Designing a nanobody against a red algal sulfhydryl oxidase

A glutamate sits on a helix in the middle of this site, surrounded by nonpolar side chains and offering its charge to whatever settles against it. It belongs to a sulfhydryl oxidase from red algae (Rhodophyta), a type of enzyme that makes disulfide bonds. Our binder is a nanobody, and every structure and binding outcome here is predicted by a model, not measured.

Target sequence: MQAVAENDRMGGAKASDGAGAESSEENAVDRETLGRATWTFLHTLAAAYPERPSVERQRKTSLFMTLFAELYPCETCADGFQEIVANHPPRTQSNAAFARWMCEVHNEVNVSIGKPVYDCSRASERWGTCESCKGHEKELDDFLSIANLPGGAKSKK

Starting nanobody: QVQLQESGGGLVQAGGSLKLSCTASGLTDSIHAMGWFRQIARKKREFVASISTDDGSTNYLDSVKGRFIISRDDAKNTLYLQMNSLKPEDTAVYYCAAGVGILKSTDESRYQYWGQGTQVTVSS

Structure prediction before any mutation:
Amino acid sequence: MQAVAENDRMGGAKASDGAGAESSEENAVDRETLGRATWTFLHTLAAAYPERPSVERQRKTSLFMTLFAELYPCETCADGFQEIVANHPPRTQSNAAFARWMCEVHNEVNVSIGKPVYDCSRASERWGTCESCKGHEKELDDFLSIANLPGGAKSKK
Amino acid sequence: QVQLQESGGGLVQAGGSLKLSCTASGLTDSIHAMGWFRQIARKKREFVASISTDDGSTNYLDSVKGRFIISRDDAKNTLYLQMNSLKPEDTAVYYCAAGVGILKSTDESRYQYWGQGTQVTVSS
Repeated sequence: MQAVAENDRMGGAKASDGAGAESSEENAVDRETLGRATWTFLHTLAAAYPERPSVERQRKTSLFMTLFAELYPCETCADGFQEIVANHPPRTQSNAAFARWMCEVHNEVNVSIGKPVYDCSRASERWGTCESCKGHEKELDDFLSIANLPGGAKSKK
Repeated sequence: QVQLQESGGGLVQAGGSLKLSCTASGLTDSIHAMGWFRQIARKKREFVASISTDDGSTNYLDSVKGRFIISRDDAKNTLYLQMNSLKPEDTAVYYCAAGVGILKSTDESRYQYWGQGTQVTVSS
């Protein structure tokens, strides 16, 4: 999904020099667009989370969510998200737990801004994995095998 | 959707007891909190008590602590409010509320589903 960084707006924007007053905001992202992209990413992250994660993966995921909430580039959103994560820590023990947790956090945000809420017992019907992203592991393995780097594994396919 | 129906209101003498019930139906698996609010005439609706559907933890308005007990029967999807040592100032319309939000709150805006209310009148 995010393997291609050229979302809808990145195209080679060699903007005209004549776009004076509007140039200061021509590449701005509004709050709603940022939020939709963020939820797409977060729910995809949760859907792909391992069914039986290692202890280290659980720690990394918890830390990631804490830091993500802290660094989110929308002050009012970040303040609210930090409060949510602090009072309702990620459940990282399984895919089902983490996906459910993500839906609950999303609902908490929606409640605070007056948006409709989701039925979290059906989160997997709304949010799935990135099927088109599955080929990237092979490309990375090929790179690491050529460079003989740690973590590289030769595919025997 | 979640639907809530209160019952058990009525007239009771000061010092008496009353038990309110609230039956929930619909998509109740998404509910993380249930609670009671009351509206005293000419005043804003105020928080009375809440219970987490996750761990059973409770919260109470200070003026009702020790007199009111919130509880839930999961098998019947029913929320209760046992009201003891009732006082005339407890006279109000009592509303059952349910929310999908995970943070505890006494703010009514945090609850998405509401019953129609049941009158409790405490005579002196």

Residues are numbered sequentially along each chain, with no antibody numbering scheme. The glutamate is the target's E108. In the starting model, it accepts hydrogen bonds from the backbone of I102 and L103 in the nanobody's CDR3 loop and forms a salt bridge with R110, also in CDR3. Nearby, CDR1 reaches the target's R100, E104, D119 and C120. Each step makes one or two swaps in the reference, meaning the best design so far, and is judged against it.

Step 1. In the D29Y/L103R variant, the predicted interaction with the target is weakened. In the reference, CDR1's D29 hydrogen-bonds through its backbone to the target's R100, while L103 rests against the target's I84, N87 and E108. The variant has no reliable modelled pose. A charged arginine may be a poor neighbor for I84, but the bulky tyrosine could just as well be responsible.

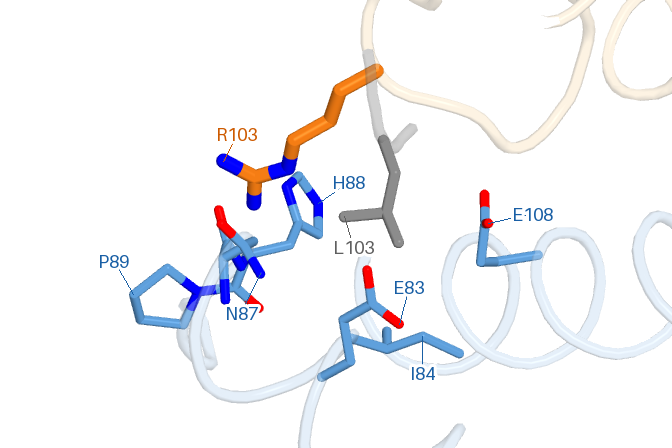
L103R overlaid on the earlier design's pose near the target's I84, N87 and E108, with the old side chain gray, the new one orange and target residues blue. Each close-up shows one of several predicted models, with close polar atoms joined by dashes; the description keeps to bonds found in a majority of the models.

Step 2. L103M gets a favorable call for predicted binding. Methionine keeps leucine's packing on the target's I84, N87 and E108, along with the backbone hydrogen bond to E108, and also reaches E83. Next door, the binder's I102 gains a backbone hydrogen bond to the target's H88. A longer, unbranched side chain plausibly lets the loop settle more comfortably against the helices. This variant becomes the reference.

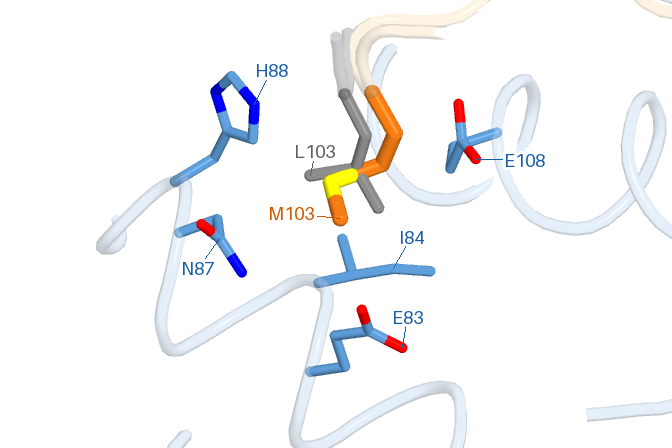
L103M beside the target's E83, I84, N87, H88 and E108.

Step 3. In this binder, M103L/Q112F sharply reduces predicted binding. The pair undoes the methionine and puts an aromatic ring in place of CDR3's Q112, which leans on the target's V117. The model cannot place the variant with confidence. Since leucine had a workable pose in the starting design, phenylalanine may add a problem of its own, though it is not tested alone.

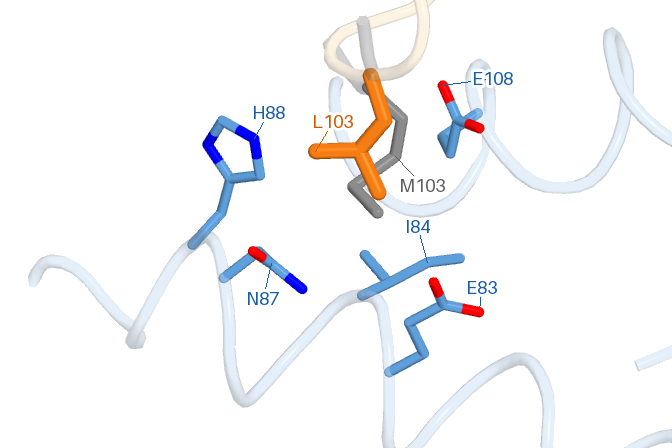
M103L overlaid on the earlier design's pose, among the target's E83, I84, N87, H88 and E108.

Step 4. When D29S is introduced into the reference, predicted binding holds steady. The backbone hydrogen bond to the target's R100 survives, as it does not need a particular side chain. Serine adds a hydrogen bond to the target's S121, with no evident benefit, so D29 stays.

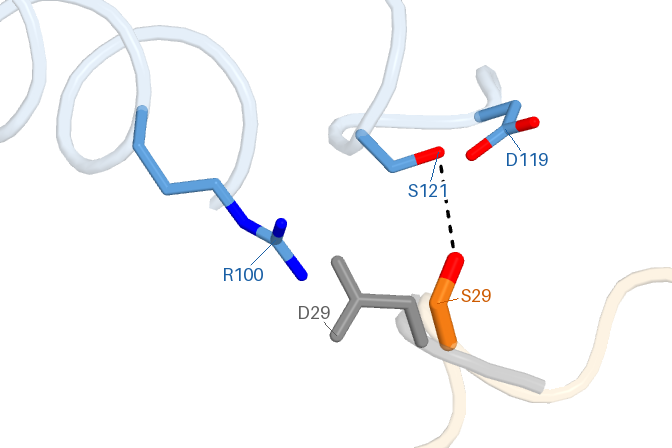
D29S with the target's R100, D119 and S121.

Step 5. With V100I/R110K, the modelled interaction is greatly weakened. In the reference, CDR3's V100 nestles against the target's N107 and V117, and R110 pairs with E108 while lying across the target's V111. No dependable pose emerges for the variant. Isoleucine adds bulk, and lysine keeps the charge but lacks arginine's broad, flat hydrogen-bonding group. Either change could matter.

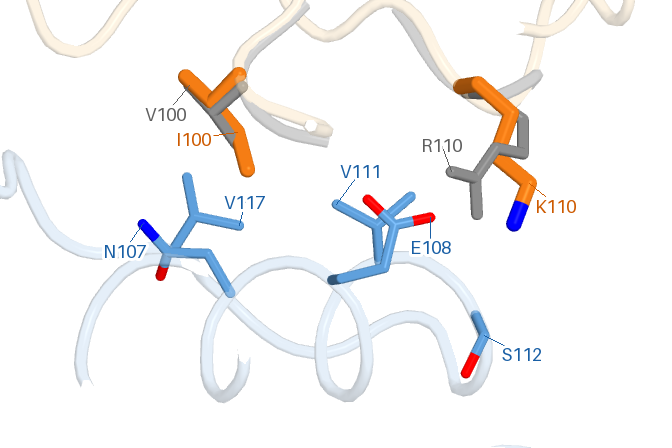
V100I/R110K near the target's N107, E108, V111 and V117.

Step 6. For H32Y/M103L, the computed verdict is unfavorable. Tyrosine at CDR1 position 32 keeps histidine's packing and hydrogen bond with the target's E104 and adds contact with H88. Leucine touches the same residues as methionine here, including E83, but the binder's I102 loses its backbone hydrogen bond to H88. Simply reaching E83 therefore seems not to be enough, although the effects of the two swaps cannot be separated.

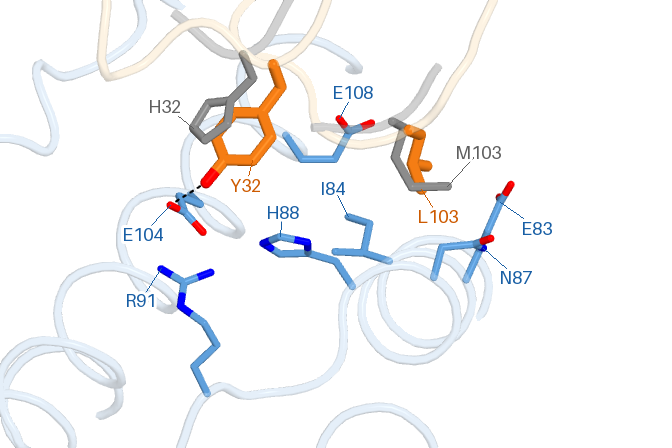
H32Y/M103L with the target's I84, H88, E104 and E108.

Step 7. V100L cuts predicted binding severely. Valine fits against the target's N107 and V117, whereas the leucine variant finds no convincing pose. The swap comes alone and both residues are nonpolar, so size and shape are the likely cause. A tight space here would also fit the isoleucine result in step 5.

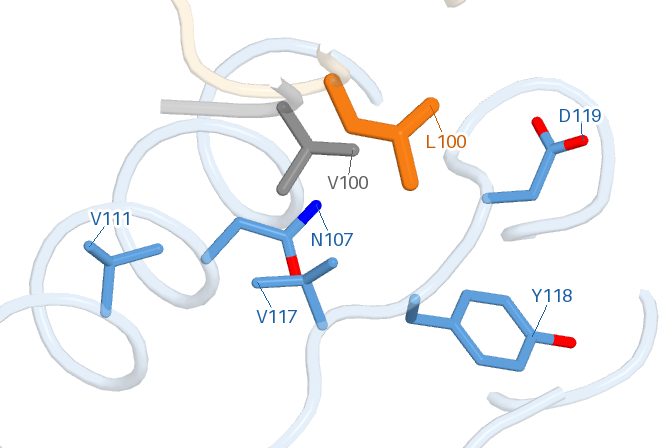
V100L near the target's N107, V111 and V117.

Step 8. When L27M/Y113F goes into the reference, predicted binding improves. In CDR1, methionine lies against the target's D119, just as leucine did. In CDR3, Y113 only grazes the target's V117, and phenylalanine makes no lasting contact. These contacts do not explain the gain or show which swap supplies it. Both are carried forward.

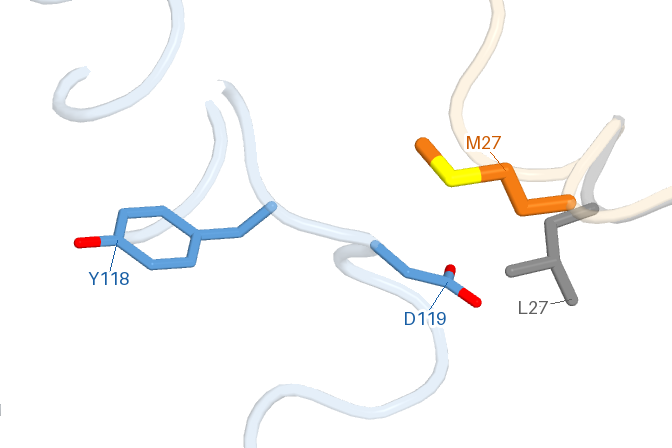
L27M beside the target's Y118 and D119.

Step 9. In the S109K/R110E variant, the predicted interaction is much weaker. The binder's S109 only brushes the target's V111, but R110 supplies the salt bridge to E108. The variant has no trustworthy pose. Facing one glutamate with another should turn attraction into repulsion, which makes R110E the likelier cause, though the new lysine may contribute.

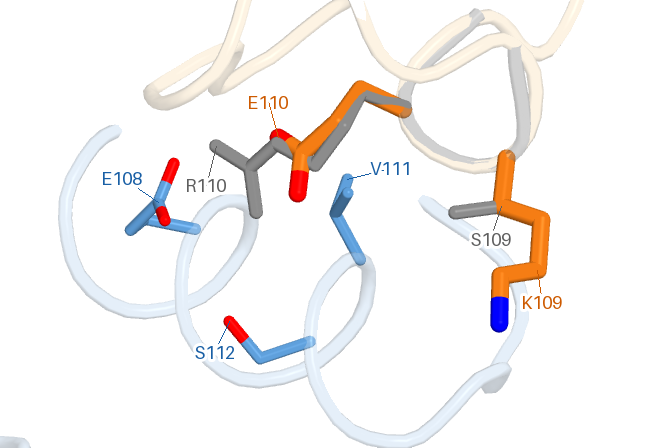
S109K/R110E overlaid on the earlier design's pose, by the target's E108, V111 and S112.

Step 10. S30N/Y111F comes out as favorable for modelled binding. In CDR1, asparagine keeps serine's hydrogen bonds to the target's D119 and the backbone of C120, and its larger side chain also packs on both residues. The binder's position 111 has no persistent target contact with either ring, and V100 loses touch with the target's N107. The closer fit of N30 is an appealing explanation, but an indirect effect of F111 remains possible. Both swaps join the reference.

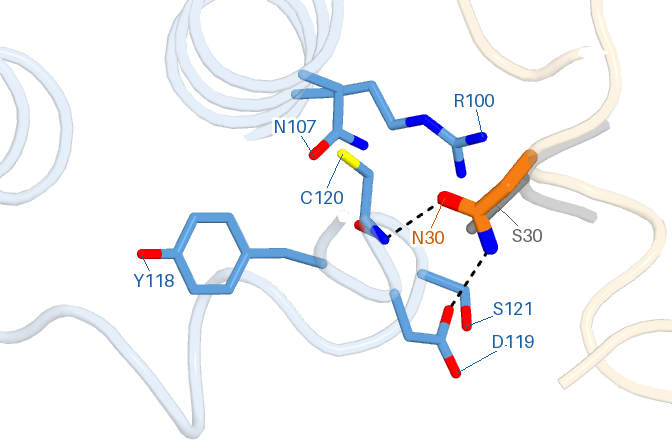
S30N with the target's Y118, D119, C120 and S121.

Step 11. D29G/Q112H strongly reduces expected binding. Glycine keeps the backbone hydrogen bond to the target's R100, and histidine packs on the target's V111, as Q112 now does. The changes show up in their neighbors. The binder's N30 trades its hydrogen bond to D119 for one to the target's Y118 backbone, and R110 slips off V111. Glycine may loosen CDR1, or histidine may disturb CDR3.

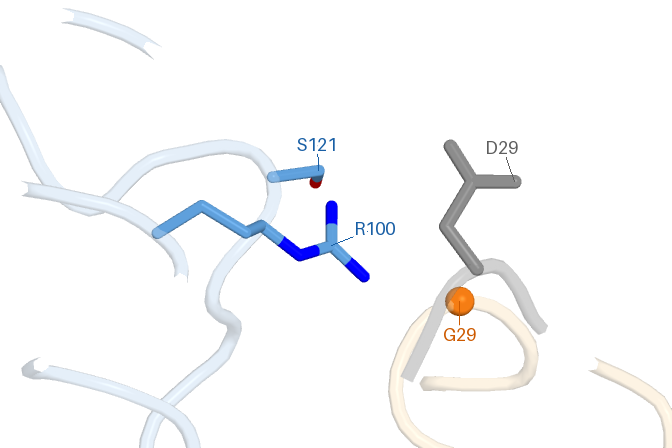
D29G near the target's R100 and S121.

Step 12. With D54T/Q112N introduced, predicted binding stays about level. Position 54, in CDR2, has no stable target contact before or after. The shorter asparagine only skims the target's V111 and V117, while the binder's M27 gains packing on Y118 and R110 gains a hydrogen bond to the target's S112. These small shifts may offset each other, and the reference is unchanged.

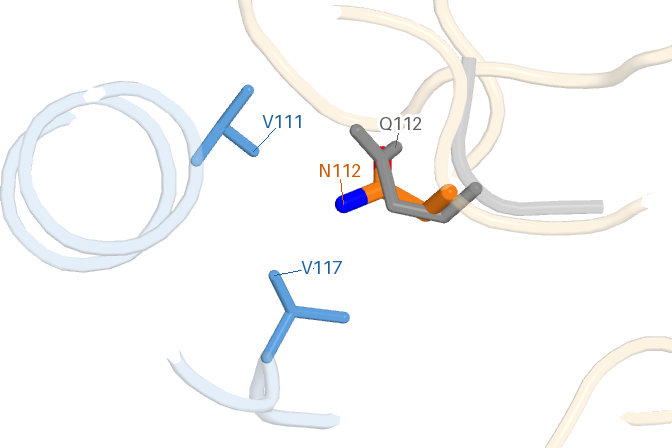
Q112N beside the target's V111 and V117.

Step 13. In the variant with D54T alone, the modelled interaction is preserved. Neither aspartate nor threonine engages the target consistently, so removing this charge appears to matter little. It also suggests that Q112N was close to neutral in step 12. D54 stays.

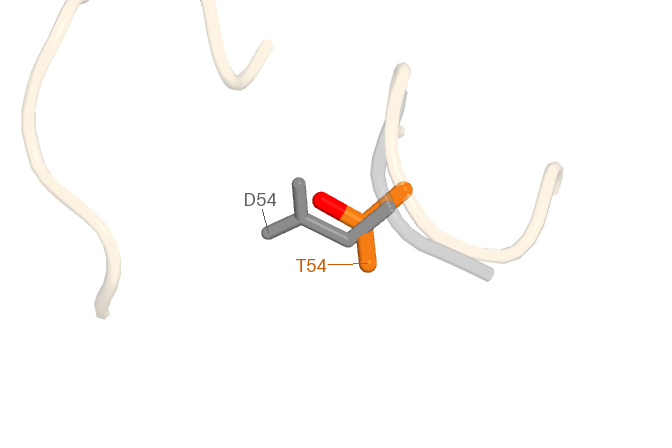
D54T, with no target residue close enough to be drawn.

Step 14. For D29S/M103L, the predicted effect on binding is strongly unfavorable. Serine keeps the backbone hydrogen bond to the target's R100, and leucine keeps methionine's partners, E83, I84, N87 and E108, so the contacts offer no explanation. D29S was neutral in an earlier reference, while every return to leucine has accompanied a loss. That points toward position 103.

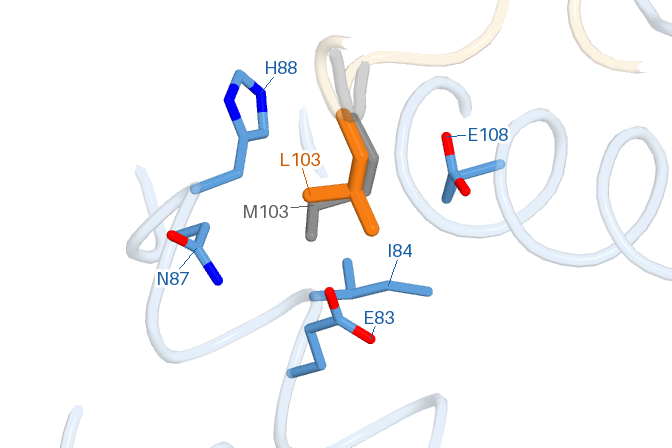
M103L among the target's E83, I84, N87, H88 and E108.

Step 15. V100L/I102V greatly reduces computed binding. In the reference, V100 touches the target's V117, while I102 packs on H88, E104, V105 and E108 and hydrogen-bonds through its backbone to H88 and E108. The variant's pose is unresolved. Shortening I102 might leave a gap, but V100L alone caused a large drop in step 7, so we learn little about valine at 102.

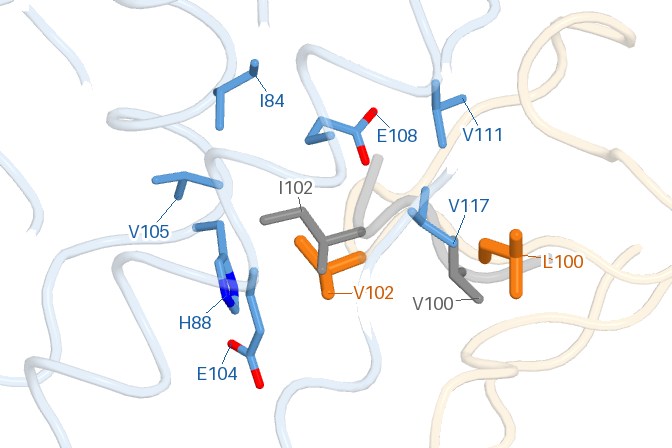
V100L/I102V with the target's H88, E104, V105, E108 and V117.

Step 16. When A33S is added, predicted binding is about the same. This CDR1 position makes no sustained target contact as alanine or serine, so the new hydroxyl has no apparent partner across the interface. A33 stays.

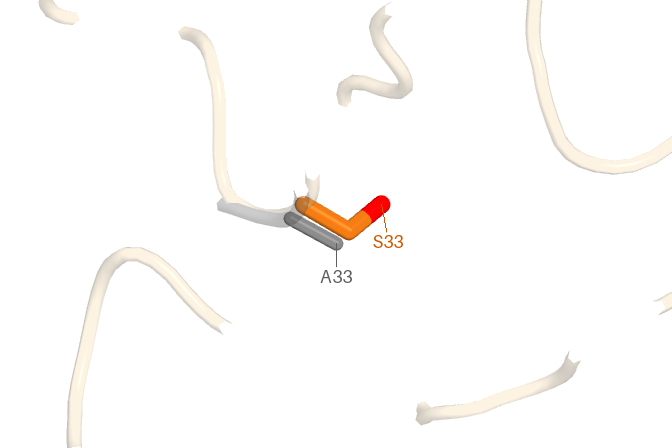
A33S, with no target residue near enough to be shown.

The best design overall is the reference from step 10, carrying L27M/S30N/L103M/Y111F/Y113F. Its predicted binding is far better than the starting nanobody's, and the model is moderately confident in its interface.

Final nanobody: QVQLQESGGGLVQAGGSLKLSCTASGMTDNIHAMGWFRQIARKKREFVASISTDDGSTNYLDSVKGRFIISRDDAKNTLYLQMNSLKPEDTAVYYCAAGVGIMKSTDESRFQFWGQGTQVTVSS

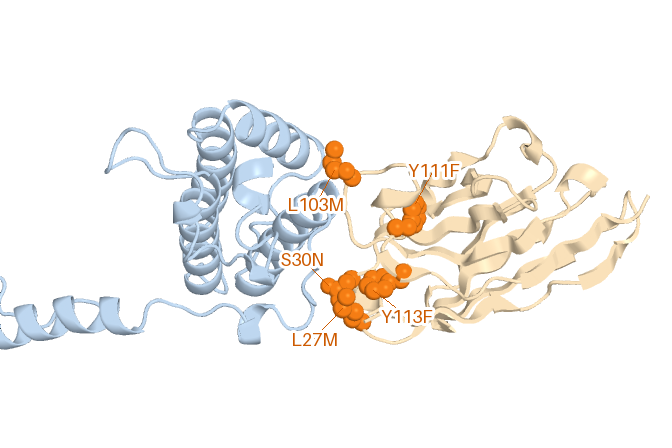
The final complex, with the target pale blue, the nanobody pale orange and the side chains that differ from the start as orange spheres.

So what does this target want? The predictions favor a CDR3 built around the target's E108, with the backbone of binder positions 102 and 103 hydrogen-bonding to it and an arginine at 110 supplying the opposite charge. They favor flexible, nonpolar methionine at 103, against the target's I84 and its neighbors, and compact valine at 100, against V117. The best design also keeps I102 against the target's H88 and V105, H32 against E104 and Q112 against V111, though none of these is changed alone.

In CDR1, the predictions favor a small polar side chain at 30 that can hydrogen-bond to the target's D119 and C120, and either aspartate or serine at 29, whose backbone meets R100. N30, M27, F111 and F113 all arrive in pairs, so their individual worth is unknown. Binder positions 33 and 54 tolerate the modest swaps tried.

The clearest things to avoid, according to the model, are leucine at 100 and a return to leucine at 103. On the weaker evidence of paired swaps, the predictions also discourage replacing R110, putting arginine at 103, isoleucine at 100 or a ring at 112, and using glycine or tyrosine at 29.